Client: The target is the Peptidase M20 dimerisation domain-containing protein of Homalodisca liturata, possibly just one domain of it, and the binder is a nanobody.

Target: MASILSHAPRNPEVPIVAVENFLVELSPDKWYDVGAIVLSDIVRGLTLESFTQMTPVPSAIVAMAQEETPADYLTSAQGFKIPIGSLMASNLHVHPSEWHQAMTGVSRREMILLAARSLVNIYKNSLL

Starting nanobody: EVQLVESGGGLVQAGGSLRLSCVASGIDHDLDYAAWYRQPPGNERDWVATIFRKTITYADSVKGRFTVSRDNAKNTLYLQMNSLEPEDTATYYCWDMREEIWGQGTLVTVSS

Backbone model:
């Protein structure tokens, strides 16, 4: 139940934080996984973000995900039908939660903590 | 909703065999992107085997002893485990990559 924003009962005076990872192509066949940390403060009408460092994703893994995803599904902005993290973890032979660590030496938890620390300060600055 | 249920675990003597099943329900796809993992007592969950469509790969520690197969009509993934060793003692989990879900696991205990 934790980390599910849209379903959980919540106090509207408390900001909500969510994390979502996405894939970005920065140049041809150069793909990266990025985490976005999103803060929503409904009372103040604020939506703020910070981002994790990027983790490279091999083009072969992206090609596999693309092959399994119909073109009309991609154009609907729904992403891939097979999550990149699942493919990466299986390809690296690690637990699904550990593929960022396996690729970069930095855990996803550490990446998120740093981005969240940044977001706290961004939030404080938005209140000035 | 979508569920994976592993079965077939139990107590077996070293050198014995077991066949594990992972039955999927509520899915709208084959188990064509899936994996087997295992968690030894007091340890982290380790990779055992991966299914990428028709390609099946195995951890070095199980190659030649374990075989993955699948029955799409029954939405079932199998792990045939032969020549079991005490080091194979673990809770075995299947993982569906498309839904990103685990089963609840089935315990395998290999006695010496």
């Amino acid at each position: 139940m934790a980390s599910i924003l849209s379903h959980a009962p919540r106090n509207p005076e408390v900001p909500i934080v969510a994390v979502e990872n996405f894939l970005v192509e920065l140049s041809p066949d150069k793909w990266y996984d990025v985490g976005a940390i999103v803060l929503s403060d409904i009372v103040r009408g604020l939506t703020l973000e910070s981002f994790t460092q990027m983790t490279p994703v091999p083009s072969a893994i992206v090609a596999m995900a693309q092959e399994e995803t119909p073109a009309d599904y991609l154009t609907s902005a729904q992403g891939f039908k097979i999550p990149i993290g699942s493919l990466m973890a299986s390809n690296l032979h690690v637990h699904p939660s550990e593929w960022h660590q396996a690729m970069t030496g930095v855990s996803r938890r550490e990446m998120i903590l740093l981005a969240a620390r940044s977001l706290v300060n961004i939030y404080k600055n938005s209140l000035l | 909703e979508v569920q994976l249920v592993e079965s077939g675990g139990g107590l077996v003597q070293a050198g014995g065999s077991l066949r594990l099943s992972c039955v999927a329900s509520g899915i709208d796809h084959d188990l064509d992107y899936a994996a087997w993992y295992r968690q030894p007592p007091g340890n982290e969950r380790d990779w055992v085997a991966t299914i990428f469509r028709k390609t099946i790969t195995y951890a070095d520690s199980v190659k030649g002893r374990f075989t993955v197969s699948r029955d799409n009509a029954k939405n079932t993934l199998y792990l045939q485990m032969n020549s079991l060793e005490p080091e194979d003692t673990a809770t075995y989990y299947c993982w569906d990559m498309r839904e990103e879900i685990w089963g609840q696991g089935t315990l395998v205990t290999v006695s010496s």

How does this design sit?

Consultant: Every structure here is a computed model, so each effect on binding is a prediction, not a measurement. Numbering runs sequentially along each chain, without an antibody scheme.

In CDR1, the nanobody's Y33 rests against target M64, E68, I82 and L87 and hydrogen-bonds to E68, while D32 lies near that same negative charge. In CDR2, T50 touches target S90, F52 covers M64, L87 and S90, and R53 forms salt bridges with E67 and E68.

CDR3 sets W95 against target P96, M97 against S86 and S90, R98 against E68 and I82, and E100 against P83 and S86. Framework residues Y37, W47 and W102 meet the target loop from H93 to P96. This design is our initial reference, and each variant makes one change to the reference of the moment.

Client: What does W95S, in CDR3, do?

Consultant: Predicted affinity is far lower. The tryptophan lies against target P96, and aromatic faces pair well with proline rings. Serine is probably too small to replace that surface, and the variant has no reliable pose.

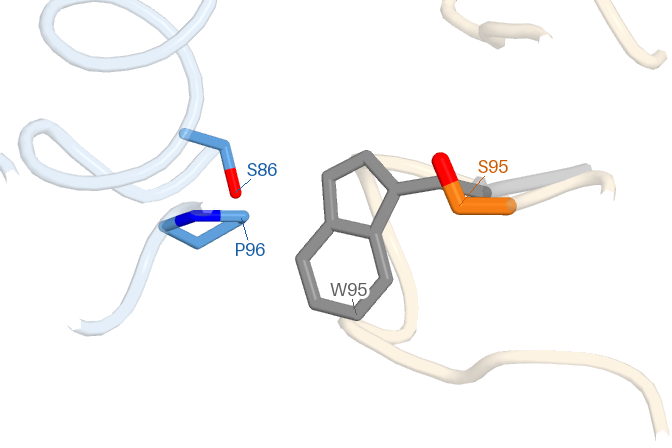
W95S with target S86 and P96, with the old side chain in gray, the new one in orange and target residues in blue. Throughout, dashed lines are the polar contacts of just the one model drawn; the description keeps to bonds found in a majority of the models.

Client: And R53N, in CDR2?

Consultant: It is predicted to be harmless, with no gain either. The salt bridges to target E67 and E68 disappear, and asparagine makes no consistent contact in their place. Those bridges seem dispensable, perhaps because water competes well for the charges. The reference keeps R53.

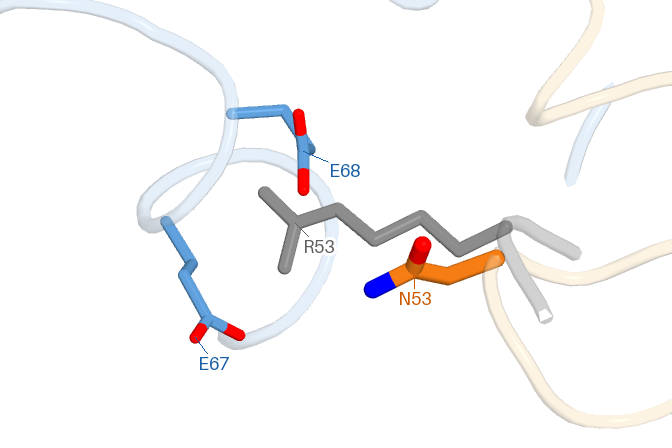
R53N beside target E67 and E68.

Client: How does M97R fare in CDR3?

Consultant: The calculation strongly disfavors it. Methionine nestles against target S86 and S90, and its backbone hydrogen-bonds to S86. With arginine, the complex cannot be placed with confidence. A longer, charged side chain may be hard to accommodate against this uncharged stretch of helix.

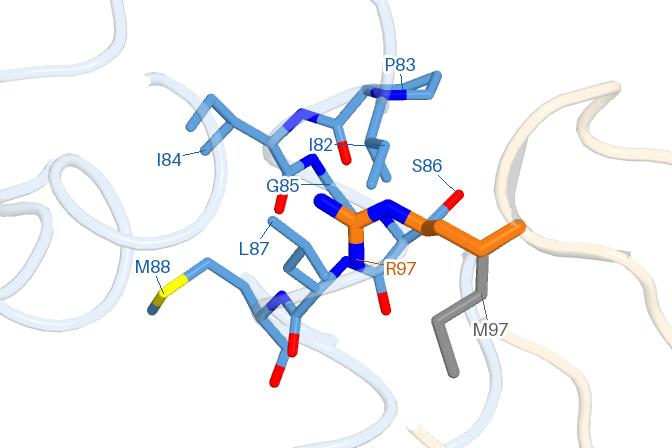
M97R, laid onto the earlier design's pose, with target residues I82 through M88.

Client: What about M97F at the same position?

Consultant: The predicted effect is strongly negative, and again no dependable pose emerges. Phenylalanine is nonpolar like methionine, so that quality alone is not enough. Its rigid ring probably cannot follow the surface around target S86 and S90 as a flexible chain can.

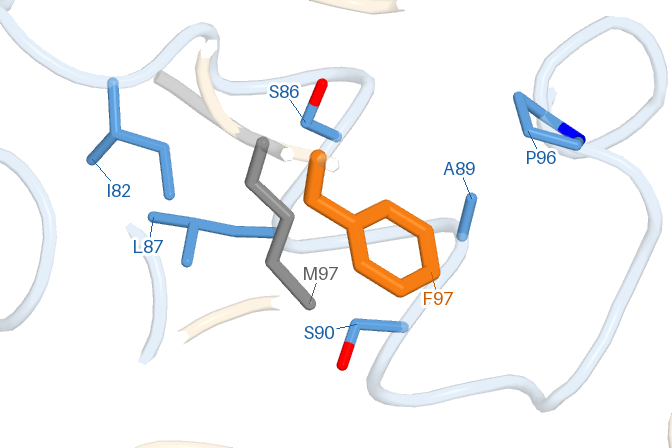
M97F with target I82, S86, L87, A89, S90 and P96.

Client: What happens with W95L?

Consultant: It is predicted to be very harmful. Leucine keeps a hydrophobic side chain where tryptophan meets target P96, yet the binding arrangement becomes uncertain. Together with serine, this suggests that the position needs a broad, flat ring.

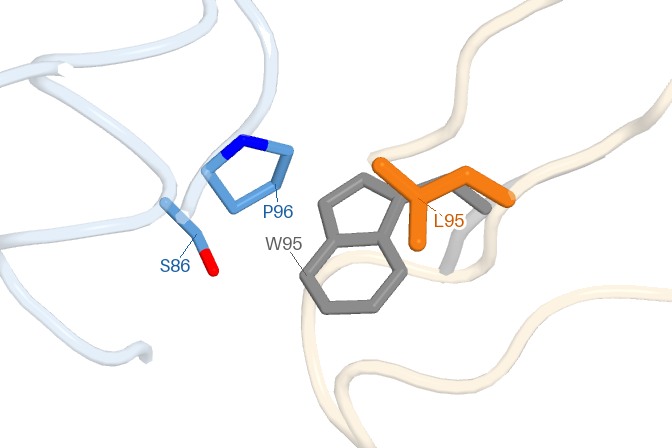
W95L near target S86 and P96.

Client: And E100F, further along CDR3?

Consultant: Predicted affinity is much lower. Glutamate touches target P83 and accepts a hydrogen bond from S86. Phenylalanine cannot make that bond and adds bulk. Either might matter, but the variant lacks a trustworthy pose to examine.

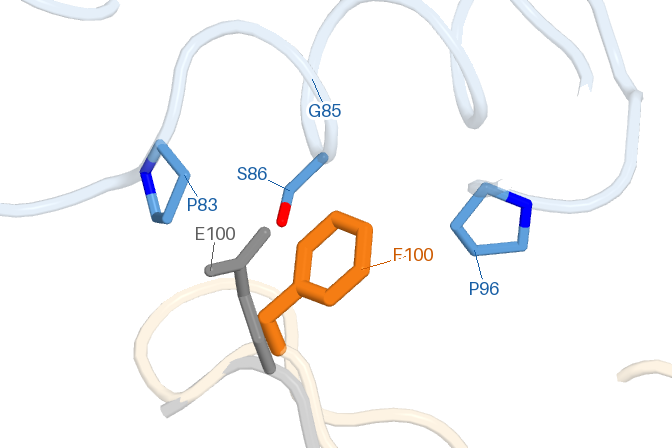
E100F with target P83, G85, S86 and P96.

Client: How does R53I compare?

Consultant: It is disfavored by the calculation. Arginine's pairing with target E67 and E68 is gone, and the pose is no longer well defined. Since asparagine gives up the same bridges at no predicted cost, the likelier problem is a branched, nonpolar group beside carboxylates that prefer water or polar partners.

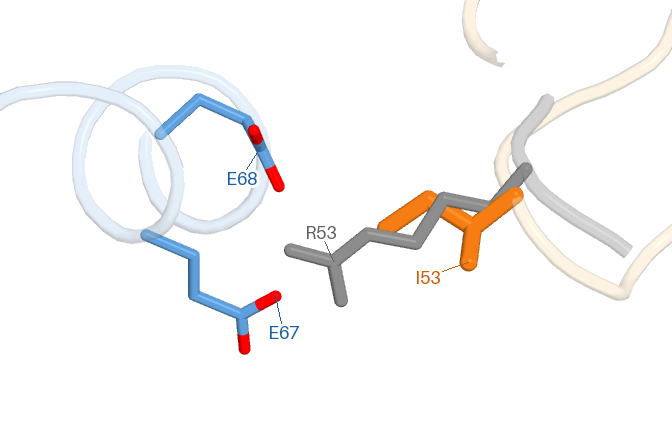
R53I beside target E67 and E68.

Client: What does T50Q do in CDR2?

Consultant: The predicted effect is positive. Threonine only rests against target S90, whereas glutamine keeps that contact and adds a hydrogen bond to it. The longer side chain presumably brings its amide within reach of the serine. T50Q is carried forward into the reference.

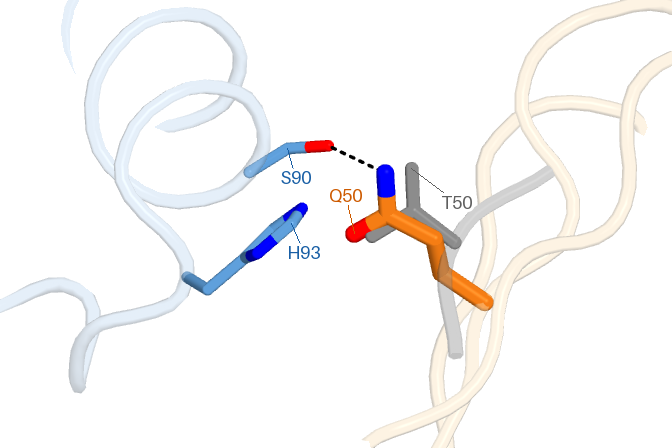
T50Q with target S90 and H93.

Client: On that background, what about W95Y?

Consultant: Predicted affinity is about the same. Tyrosine lies against target P96 as tryptophan does, which supports the need for an aromatic ring. It also hydrogen-bonds to target S86, but the nanobody's E100 loses its own bond to that serine, so the exchange may cancel out. W95 stays.

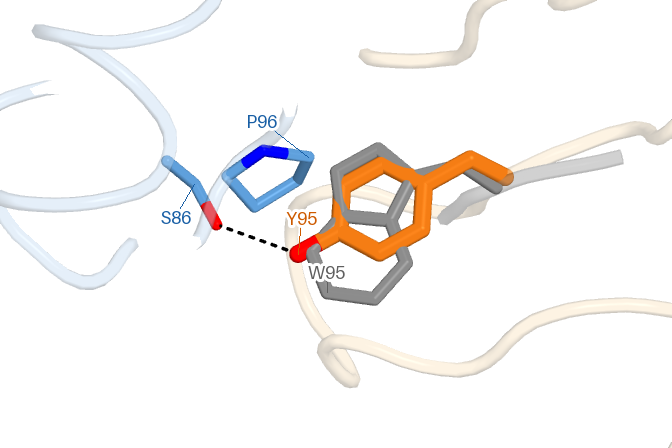
W95Y near target S86 and P96.

Client: And M97I?

Consultant: This change is predicted to be harmful. Isoleucine still touches target S86, but it trades S90 for L87, and the backbone hydrogen bond to S86 is lost. Branching close to the backbone may shift CDR3 enough to break it. The nanobody's Y33 recovers a contact with target M64 that the T50Q reference lacks, apparently without making up the loss.

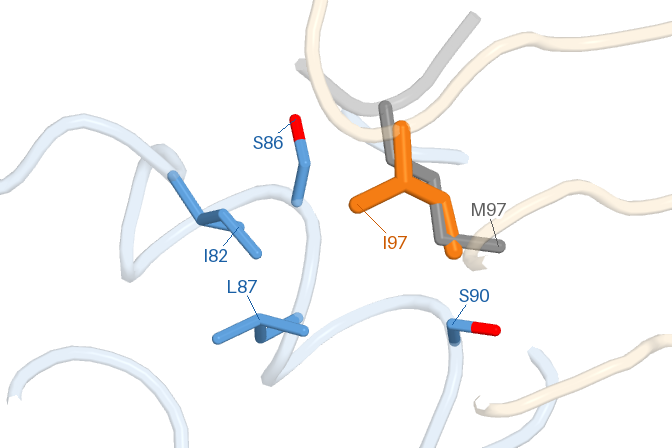
M97I with target I82, S86, L87 and S90.

Client: What comes of Y33S, in CDR1?

Consultant: The calculation is roughly indifferent to it. Tyrosine hydrogen-bonds to target E68 and leans on E68, I82 and L87, while serine only grazes I82. The nanobody's F52 also loses touch with target S90. The contacts do not explain why so much can go at so little predicted cost. The reference keeps Y33.

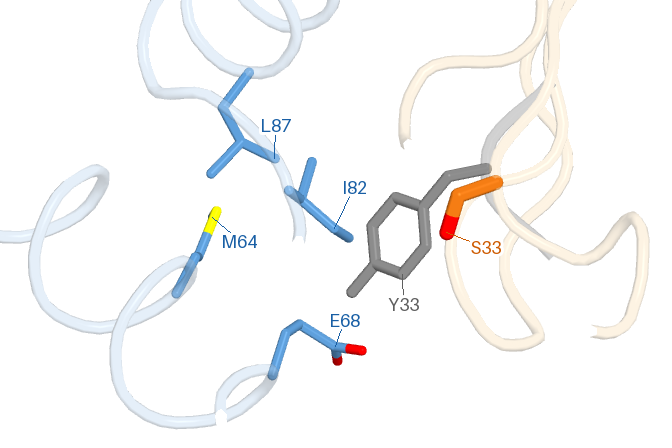
Y33S with target M64, E68, I82 and L87.

Client: How about E100L?

Consultant: It is heavily disfavored by the calculation. Leucine preserves the contact with target P83 but cannot hydrogen-bond to S86. With phenylalanine, this suggests that the serine needs a polar partner. W95Y fits that reading: there E100 loses the bond without a predicted penalty, but tyrosine supplies a replacement.

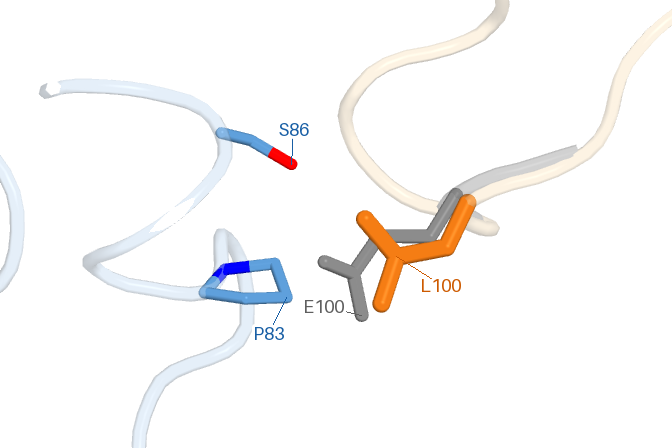
E100L with target P83 and S86.

Client: What is the effect of F52Y, in CDR2?

Consultant: The predicted effect is neutral. Tyrosine covers target M64, L87 and S90 just as phenylalanine does, and its hydroxyl gains no hydrogen bond to the target. The nanobody's Y33 picks up target M64, with no evident benefit. The change is not kept.

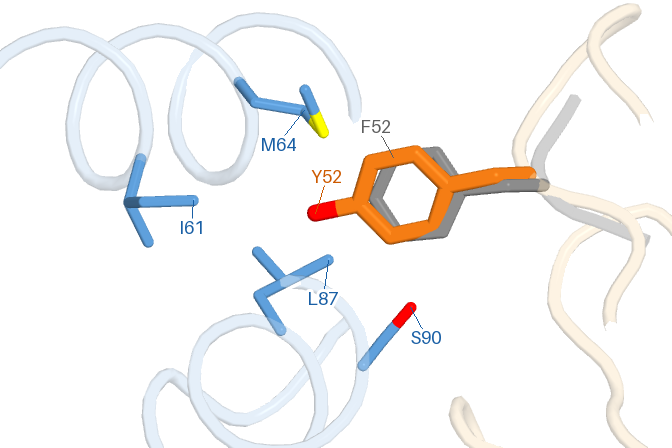
F52Y with target I61, M64, L87 and S90.

Client: And R53W?

Consultant: Predicted affinity falls far below that of the reference. The salt bridges to target E67 and E68 give way to a large, mostly nonpolar ring, and no convincing pose remains. As with isoleucine, a hydrophobic group seems ill suited to this acidic patch, and bulk may add to the problem.

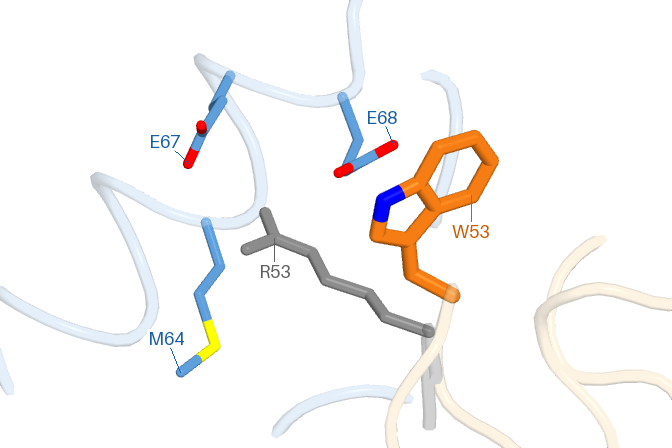
R53W with target M64, E67 and E68.

Client: What about F52I?

Consultant: It is favored by the calculation. Isoleucine keeps the contact with target M64 and gives up L87 and S90, while the nanobody's Y33 now reaches M64 too. That extra contact also appears with F52Y, so it cannot be the whole reason. A compact side chain may let the loops settle better, though the contacts do not establish this. F52I joins T50Q in the reference.

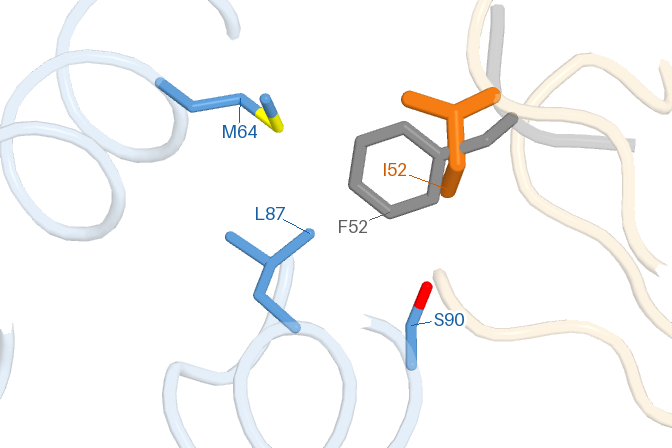
F52I with target M64, L87 and S90.

Client: How does W95E fare?

Consultant: The predicted effect is severely negative, and the model finds no secure placement. Glutamate removes the aromatic face from target P96 and puts a charge beside that nonpolar ring. Of the replacements here, only the aromatic tyrosine is tolerated.

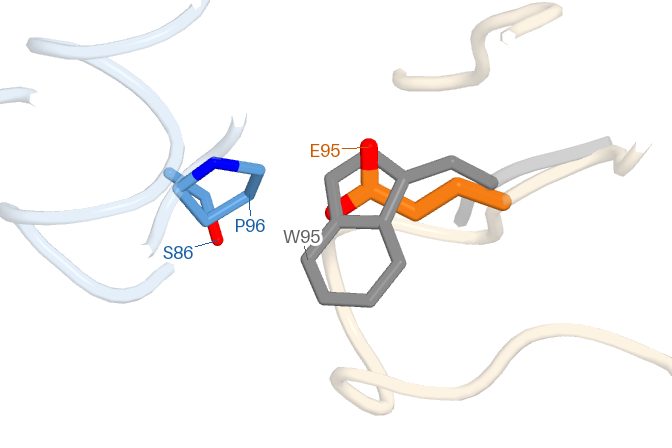
W95E near target S86 and P96.

Client: And Y33F?

Consultant: It is predicted to be helpful. Phenylalanine retains the packing against target M64, E68, I82 and L87 and drops the hydrogen bond to E68. The hydroxyl may cost more to pull out of water than that bond repays. This could also explain why serine, which loses both the ring and the tyrosine hydroxyl, breaks even, although that is on the earlier F52 background. Y33F is carried forward.

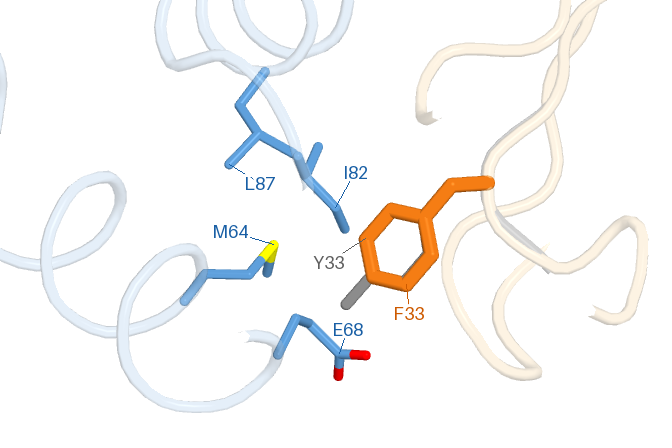
Y33F with target M64, E68, I82 and L87.

Client: Which design comes out best overall?

Consultant: The one combining Y33F/T50Q/F52I. Its predicted affinity is far higher than that of the starting design, and its interface is modeled with confidence.

Final nanobody: EVQLVESGGGLVQAGGSLRLSCVASGIDHDLDFAAWYRQPPGNERDWVAQIIRKTITYADSVKGRFTVSRDNAKNTLYLQMNSLEPEDTATYYCWDMREEIWGQGTLVTVSS

Here Q50 hydrogen-bonds to both the side chain and the backbone of target S90. In the framework, Y37 keeps its hydrogen bond to the backbone of target V94 and also lies along V94, H95 and P96, while R45 touches target H95.

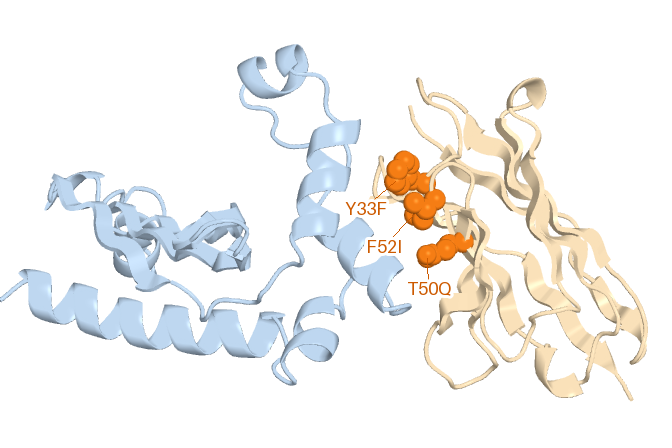
The whole final complex, with the target in pale blue, the nanobody in pale orange and the side chains that differ from the start as orange spheres.

Client: So what does this target want from a binder?

Consultant: The predictions point to CDR3 as the core of the interface. They favor an aromatic ring, tryptophan or tyrosine, at nanobody position 95 against target P96. At 97 they favor slender, flexible methionine, with its backbone bonded to target S86, and at 100 glutamate as a polar partner for that serine.

Around this core, they favor glutamine at 50 to hydrogen-bond with target S90, compact isoleucine at 52 against M64, and phenylalanine at 33 on the patch formed by M64, I82 and L87. Position 53 does best staying polar beside target E67 and E68, but need not be charged. R98, the framework contacts and D32, still close to the like charge of target E68, are never varied, so their importance remains open.

The predictions argue against nonaromatic residues at 95, charged, aromatic or branched replacements at 97, and hydrophobic side chains at 53 or 100. They also caution against judging by contacts alone, since F52I and Y33F each give up an interaction and still raise predicted affinity.